# Designing a nanobody against an ABM domain-containing protein

The target is an ABM domain-containing protein from Gammaproteobacteria.

Target sequence: MSNKAVTHIGTLYAKPEHVDNLIQSFEGLKQAAGYISHECFRDLEDSNKLTLVEQWESKRDHENFVNAFSEEVMEQWLGMLSQEGEDSYYEKL

Starting nanobody, numbered sequentially along its chain: QVQLQESGGGLVQAGGSLRLSCAASGSSGFIIRMGWYRQAPGKQRELVAHSRATGSTKYADSVKGRFTISRDNAKNTVYLQMNSLKPEDTAVYYCNARVIDDDGNKYDYWGQGTQVTVSS

All structures and binding outcomes here are computed predictions, not measurements.

## CDR3 and its neighboring loops

Does T57N/K58R/I100L improve predicted recognition of the target? In CDR2, Thr57 grazes the target's Asn67 and Lys58 has no stable partner. In CDR3, Ile100 rests on the target's Gly79.

Result: No, predicted recognition worsens, so the starting design remains the baseline, the best design so far. The variant has no reliable pose, and no single mutation can be blamed.

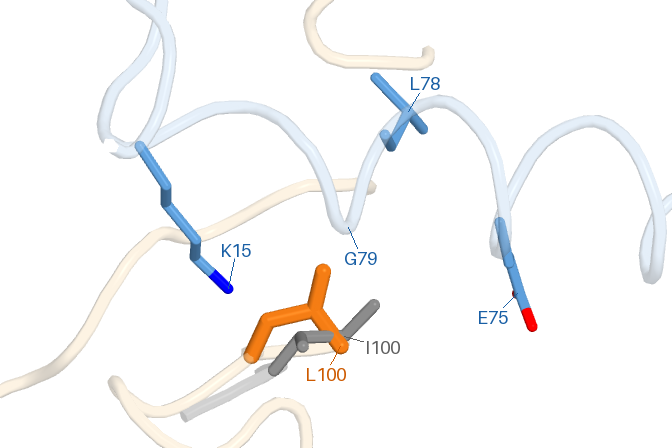
I100L near the target's Glu75, Leu78 and Gly79, with the old side chain gray, the new one orange and target residues blue. These views use one predicted model apiece and draw its polar contacts as dashes; only those that persist from model to model count as bonds in the text.

Would I32K/I100L/D101Y disrupt modelled binding? Ile32 in CDR1 lies against the target's Glu75 and Leu78. In CDR3, Ile100 meets the target's Gly79, and Asp101 makes a backbone hydrogen bond to its Lys15.

Result: Yes, modelled binding is severely disrupted, and no convincing pose emerges. A charged lysine beside the target's Leu78 could be costly, though this step also shares I100L with the previous one.

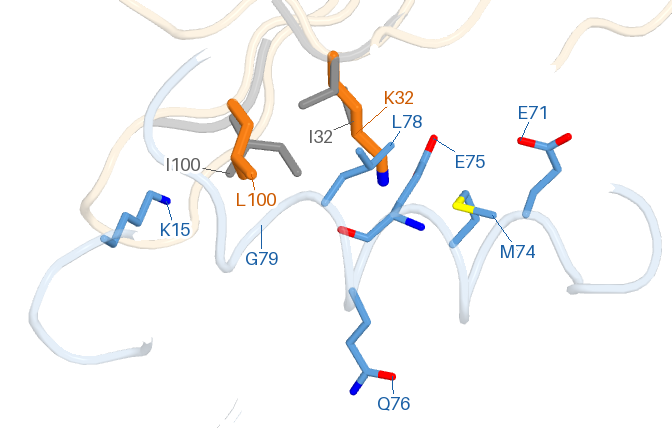
I32K/I100L laid onto the earlier pose, near the target's Glu75, Leu78 and Gly79.

Does G104D bring about stronger predicted binding than the baseline's? Gly104 in CDR3 has no side chain and no lasting target contact.

Result: Yes, much stronger binding is predicted, and this becomes the baseline. Asp104 forms a salt bridge with the target's Lys15 and a hydrogen bond to its His18. These apparently outweigh both the like charge of the target's nearby Glu17 and a lost salt bridge from binder Lys106 to target Glu75.

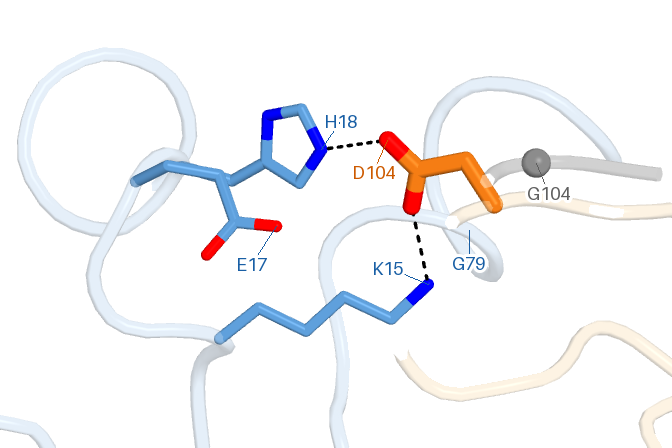
G104D beside the target's Lys15, Glu17 and His18.

Would I32M/D102N/D104E leave expected binding unaffected? Ile32 contacts the target's Glu75 and Leu78. In CDR3, Asp102 brushes the target's Lys15 and Glu17, while Asp104 holds its Lys15 and His18.

Result: No, expected binding drops sharply, and the baseline stays. Each swap looks conservative, yet together they leave no dependable pose from which to read a cause.

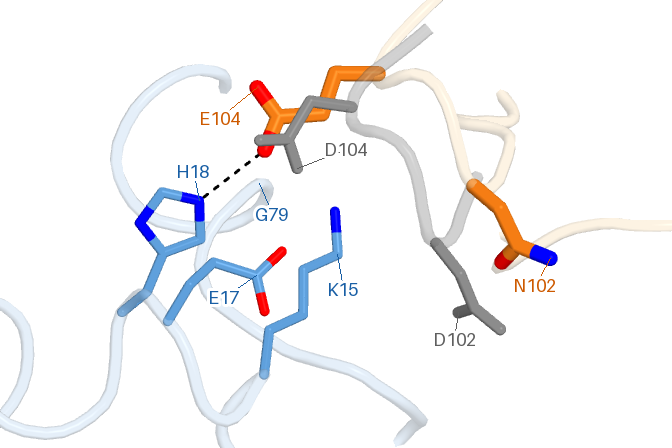
D102N/D104E near the target's Lys15, Glu17 and His18.

Does R33K/S56K/D104E improve predicted recognition? Arg33 in CDR1 now pairs with the target's Glu71, and Ser56 in CDR2 skims its Val66 and Asn67. Asp104 still engages the target's Lys15 and His18.

Result: No, predicted recognition is far worse. Lys33 bridges the target's Glu71 and Glu75, Lys56 leans on its Asn67, and Lys106 regains Glu75. However, Glu104 keeps only the target's His18, and binder His50 loses a hydrogen bond to target Glu71. Glutamate may be too long to pair with Lys15, although the three mutations cannot be separated.

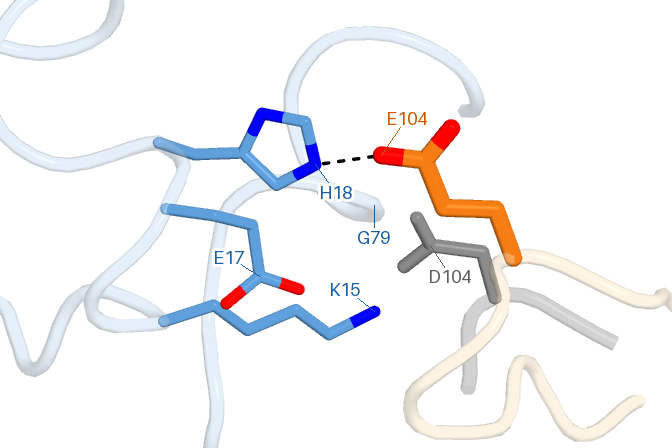
D104E beside the target's Lys15, Glu17 and His18.

## CDR2 and the target's helical face

Would R52K disrupt modelled binding? Arg52 in CDR2 forms a salt bridge with the target's Glu71 and lies across its Met74 and Leu78.

Result: Yes, modelled binding is badly disrupted. Lys52 touches the target's Glu71 and Met74 but loses both the salt bridge and Leu78. Binder Arg33 and Lys106 gain bridges to the target's Glu75 without making up the loss. Positive charge alone seems insufficient at 52, where arginine's broad, flat end probably covers the helix better.

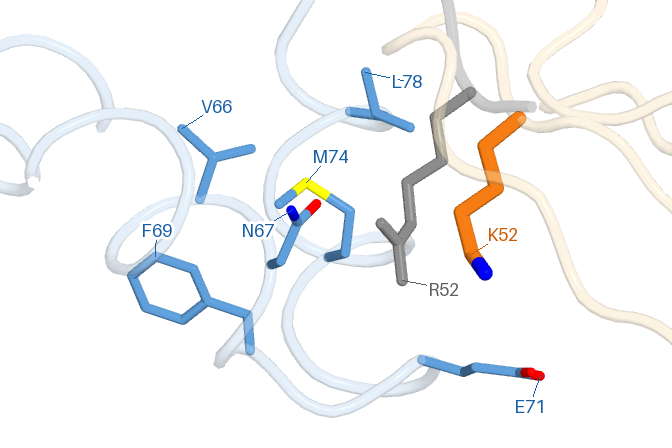
R52K near the target's Glu71, Met74 and Leu78.

Does R52Y/A53S/K106L bring about stronger predicted binding? Arg52 spans the target's Glu71, Met74 and Leu78. Its neighbor Ala53 grazes the target's Glu84, and Lys106 in CDR3 only just reaches its Glu75.

Result: Yes, stronger binding is predicted, and all three mutations join the baseline. Tyr52 hydrogen-bonds to the target's Glu71 and Glu75 and packs against both, as well as Met74 and Leu78. Ser53 makes only glancing contacts, and Leu106 has no steady partner. Binder Arg33 switches from the target's Glu71 to Glu75, while Ser56 and the Thr57 backbone gain hydrogen bonds to the target's Asn67. A ring with a hydroxyl plausibly suits this partly greasy, partly acidic surface, but tyrosine is not tested alone here.

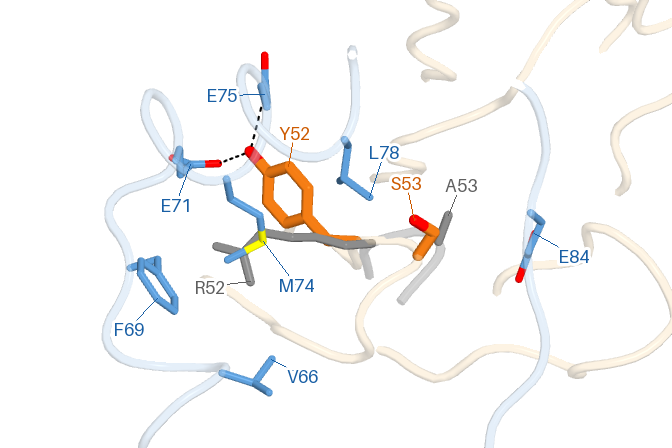
R52Y/A53S near the target's Glu71, Met74, Glu75, Leu78 and Glu84.

## Around the edges of the site

Would D104T leave expected binding unaffected? Asp104 pairs with the target's Lys15 and hydrogen-bonds to its His18, close to its Glu17.

Result: No, expected binding drops. Thr104 merely brushes the target's Lys15, His18 and Gly79, and a new hydrogen bond from framework Asn73 to the target's Glu84 does not compensate. The carboxylate's bonds seem worth more than relief from Glu17's repulsion.

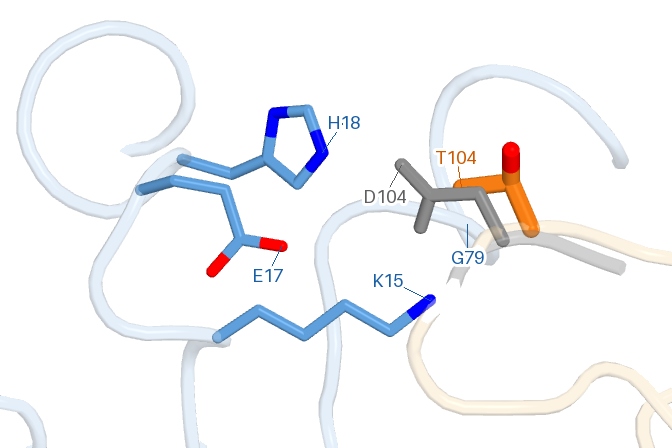
D104T near the target's Lys15, Glu17, His18 and Gly79.

Does F30Q improve predicted recognition? Phe30 in CDR1 nestles against the target's Leu78, Leu81, Gln83 and Glu84.

Result: No, predicted recognition is much worse. Gln30 finds no steady partner, and the nanobody adopts a different pose. This suggests that the ring is a hydrophobic anchor that a flexible polar side chain cannot replace.

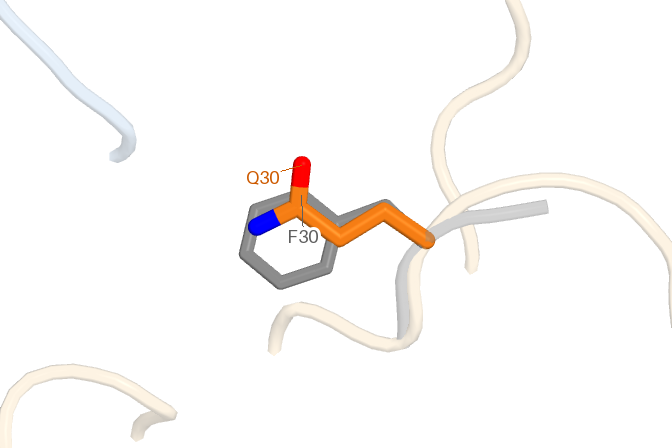
F30Q with the old binder laid onto the new pose, and no target residue near enough to draw.

Would S56A disrupt modelled binding? Ser56 in CDR2 hydrogen-bonds to the target's Asn67.

Result: No, it enhances modelled binding and enters the baseline. Ala56 gives up the hydrogen bond and tucks against the target's Val66, Asn67 and Met74. A methyl group likely suits those nonpolar neighbors better than a hydroxyl, which must shed water to be buried.

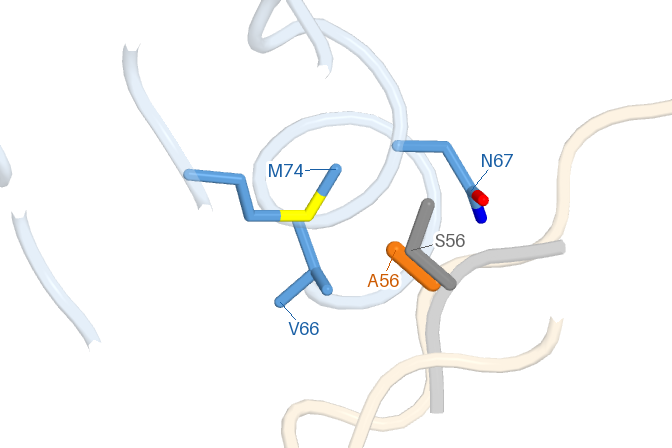
S56A among the target's Val66, Asn67 and Met74.

Does F30I bring about stronger predicted binding? Phe30 still covers the target's Leu78, Leu81, Gln83 and Glu84.

Result: No, predicted binding weakens. Ile30 touches the target's Leu81, Ser82 and Gln83 but misses Leu78 and Glu84. Being hydrophobic appears insufficient without the ring's reach.

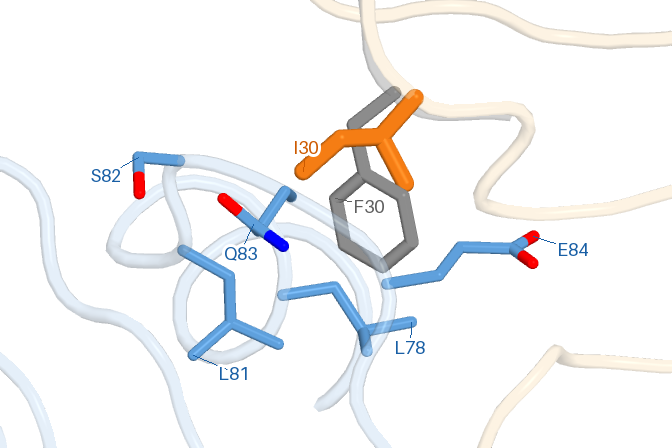
F30I near the target's Leu78 and its loop from Leu81 to Glu84.

Would F30V leave expected binding unaffected? It replaces the same ring, which reaches both of the target's leucines, Leu78 and Leu81.

Result: No, expected binding falls. Val30 meets only the target's Ser82 and Gln83. Like isoleucine, it is probably too small to span this patch.

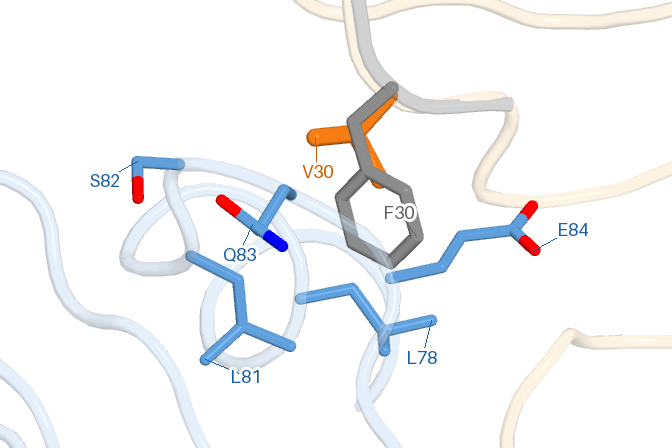
F30V near the target's Leu78, Leu81, Ser82 and Gln83.

## Polar contacts across the interface

Does Y52R improve predicted recognition? Tyr52 hydrogen-bonds to the target's Glu71 and Glu75 while covering its Met74 and Leu78.

Result: No, predicted recognition worsens greatly, and no trustworthy pose remains. Arginine worked in earlier baselines, but this single reversal indicates that the current design depends on tyrosine, even beside two acidic target residues.

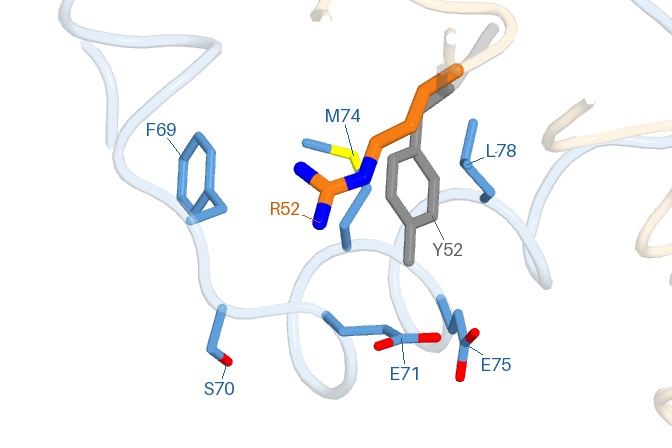
Y52R near the target's Glu71, Met74, Glu75 and Leu78.

Would R98H disrupt modelled binding? Arg98 in CDR3 forms a salt bridge with the target's Glu75.

Result: Yes, modelled binding suffers. His98 hardly reaches the target's Glu75, presumably because histidine is shorter and mostly uncharged at neutral pH.

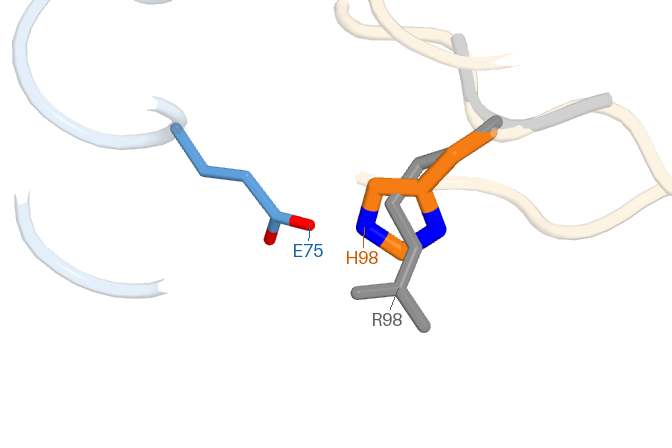
R98H beside the target's Glu75.

Does H50K/T54V/D102K bring about stronger predicted binding? In CDR2, His50 hydrogen-bonds to the target's Glu71, and Thr54 rests on its Trp77 and Leu78. Asp102 skims the target's Lys15, Glu17 and Ser82.

Result: No, predicted binding weakens. Lys50 gains a salt bridge with the target's Glu71, Val54 contacts its Met74 and Trp77, and Lys102 stays peripheral. Meanwhile, Tyr52 loses its packing on the target's Glu71, and Ala56 loses the target's Asn67 and Met74. The mutations together may unseat CDR2, costing more than the new bridge earns.

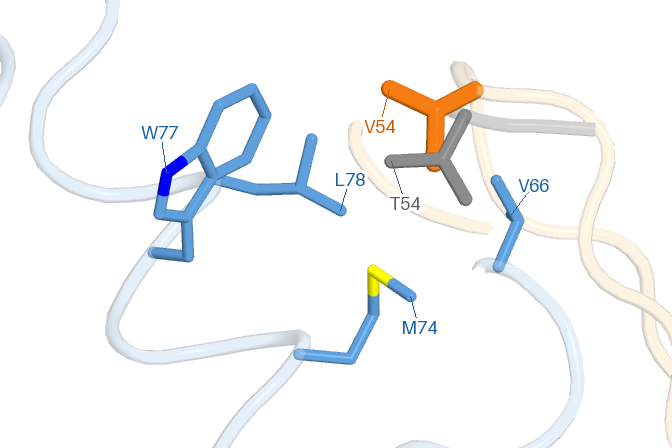
T54V near the target's Met74, Trp77 and Leu78.

Would V99Y/I100V/D104N leave expected binding unaffected? Within CDR3, Val99 has no steady partner, Ile100 sits on the target's Gly79, and Asp104 holds its Lys15 and His18.

Result: No, expected binding declines, and the baseline stands. Tyr99 finds no partner either, and Val100 keeps the target's Gly79. Asn104 makes a hydrogen bond to the target's Lys15 but loses the salt bridge and His18. The missing charge is a likely cause, consistent with D104T, though it is not isolated here.

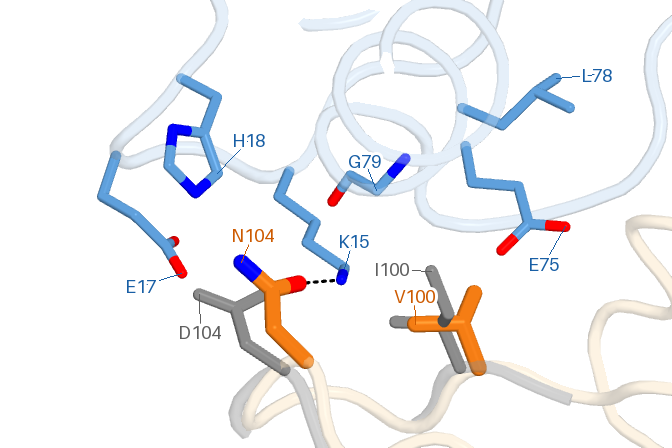
I100V/D104N near the target's Lys15, Glu17, His18 and Gly79.

## What the predictions favor

The best design carries R52Y/A53S/S56A/G104D/K106L. It has a confidently modelled interface and is predicted to bind far better than the starting nanobody.

Final sequence: QVQLQESGGGLVQAGGSLRLSCAASGSSGFIIRMGWYRQAPGKQRELVAHSYSTGATKYADSVKGRFTISRDNAKNTVYLQMNSLKPEDTAVYYCNARVIDDDDNLYDYWGQGTQVTVSS

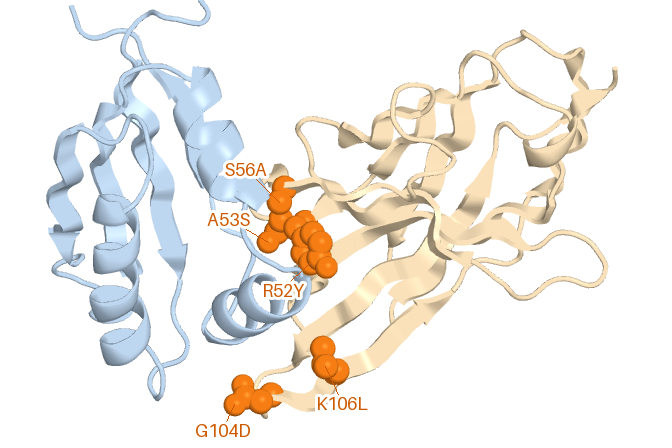
The final complex, with the target pale blue, the binder pale orange and side chains that differ from the start as orange spheres.

The predictions favor broad aromatic side chains at two binder positions. Phe30 spans the target's Leu78 and the loop holding Leu81, while Tyr52 covers its Met74 and Leu78 and bonds to Glu71 and Glu75. Small, nonpolar Ala56 suits the target's Val66 and Met74. Two charges are also favored: a short acid, Asp104, for the target's Lys15 and His18, and a long base, Arg98, for its Glu75.

Other contacts support these, although no step tests them singly. Binder Ile32, Thr54 and Ile100 pack along the target's helix from Glu75 to Gly79. Binder Arg33 and framework Arg71 pair with the target's Glu75 and Glu84, respectively, and His50, Thr57, Lys58 and Asp101 add hydrogen bonds.

The models argue against smaller or polar residues at 30, lysine or a return to arginine at 52, histidine at 98, and replacing the aspartate at 104. Extra salt bridges to the target's acidic helix do not guarantee better predicted binding, especially when packing or an existing bond is lost in exchange.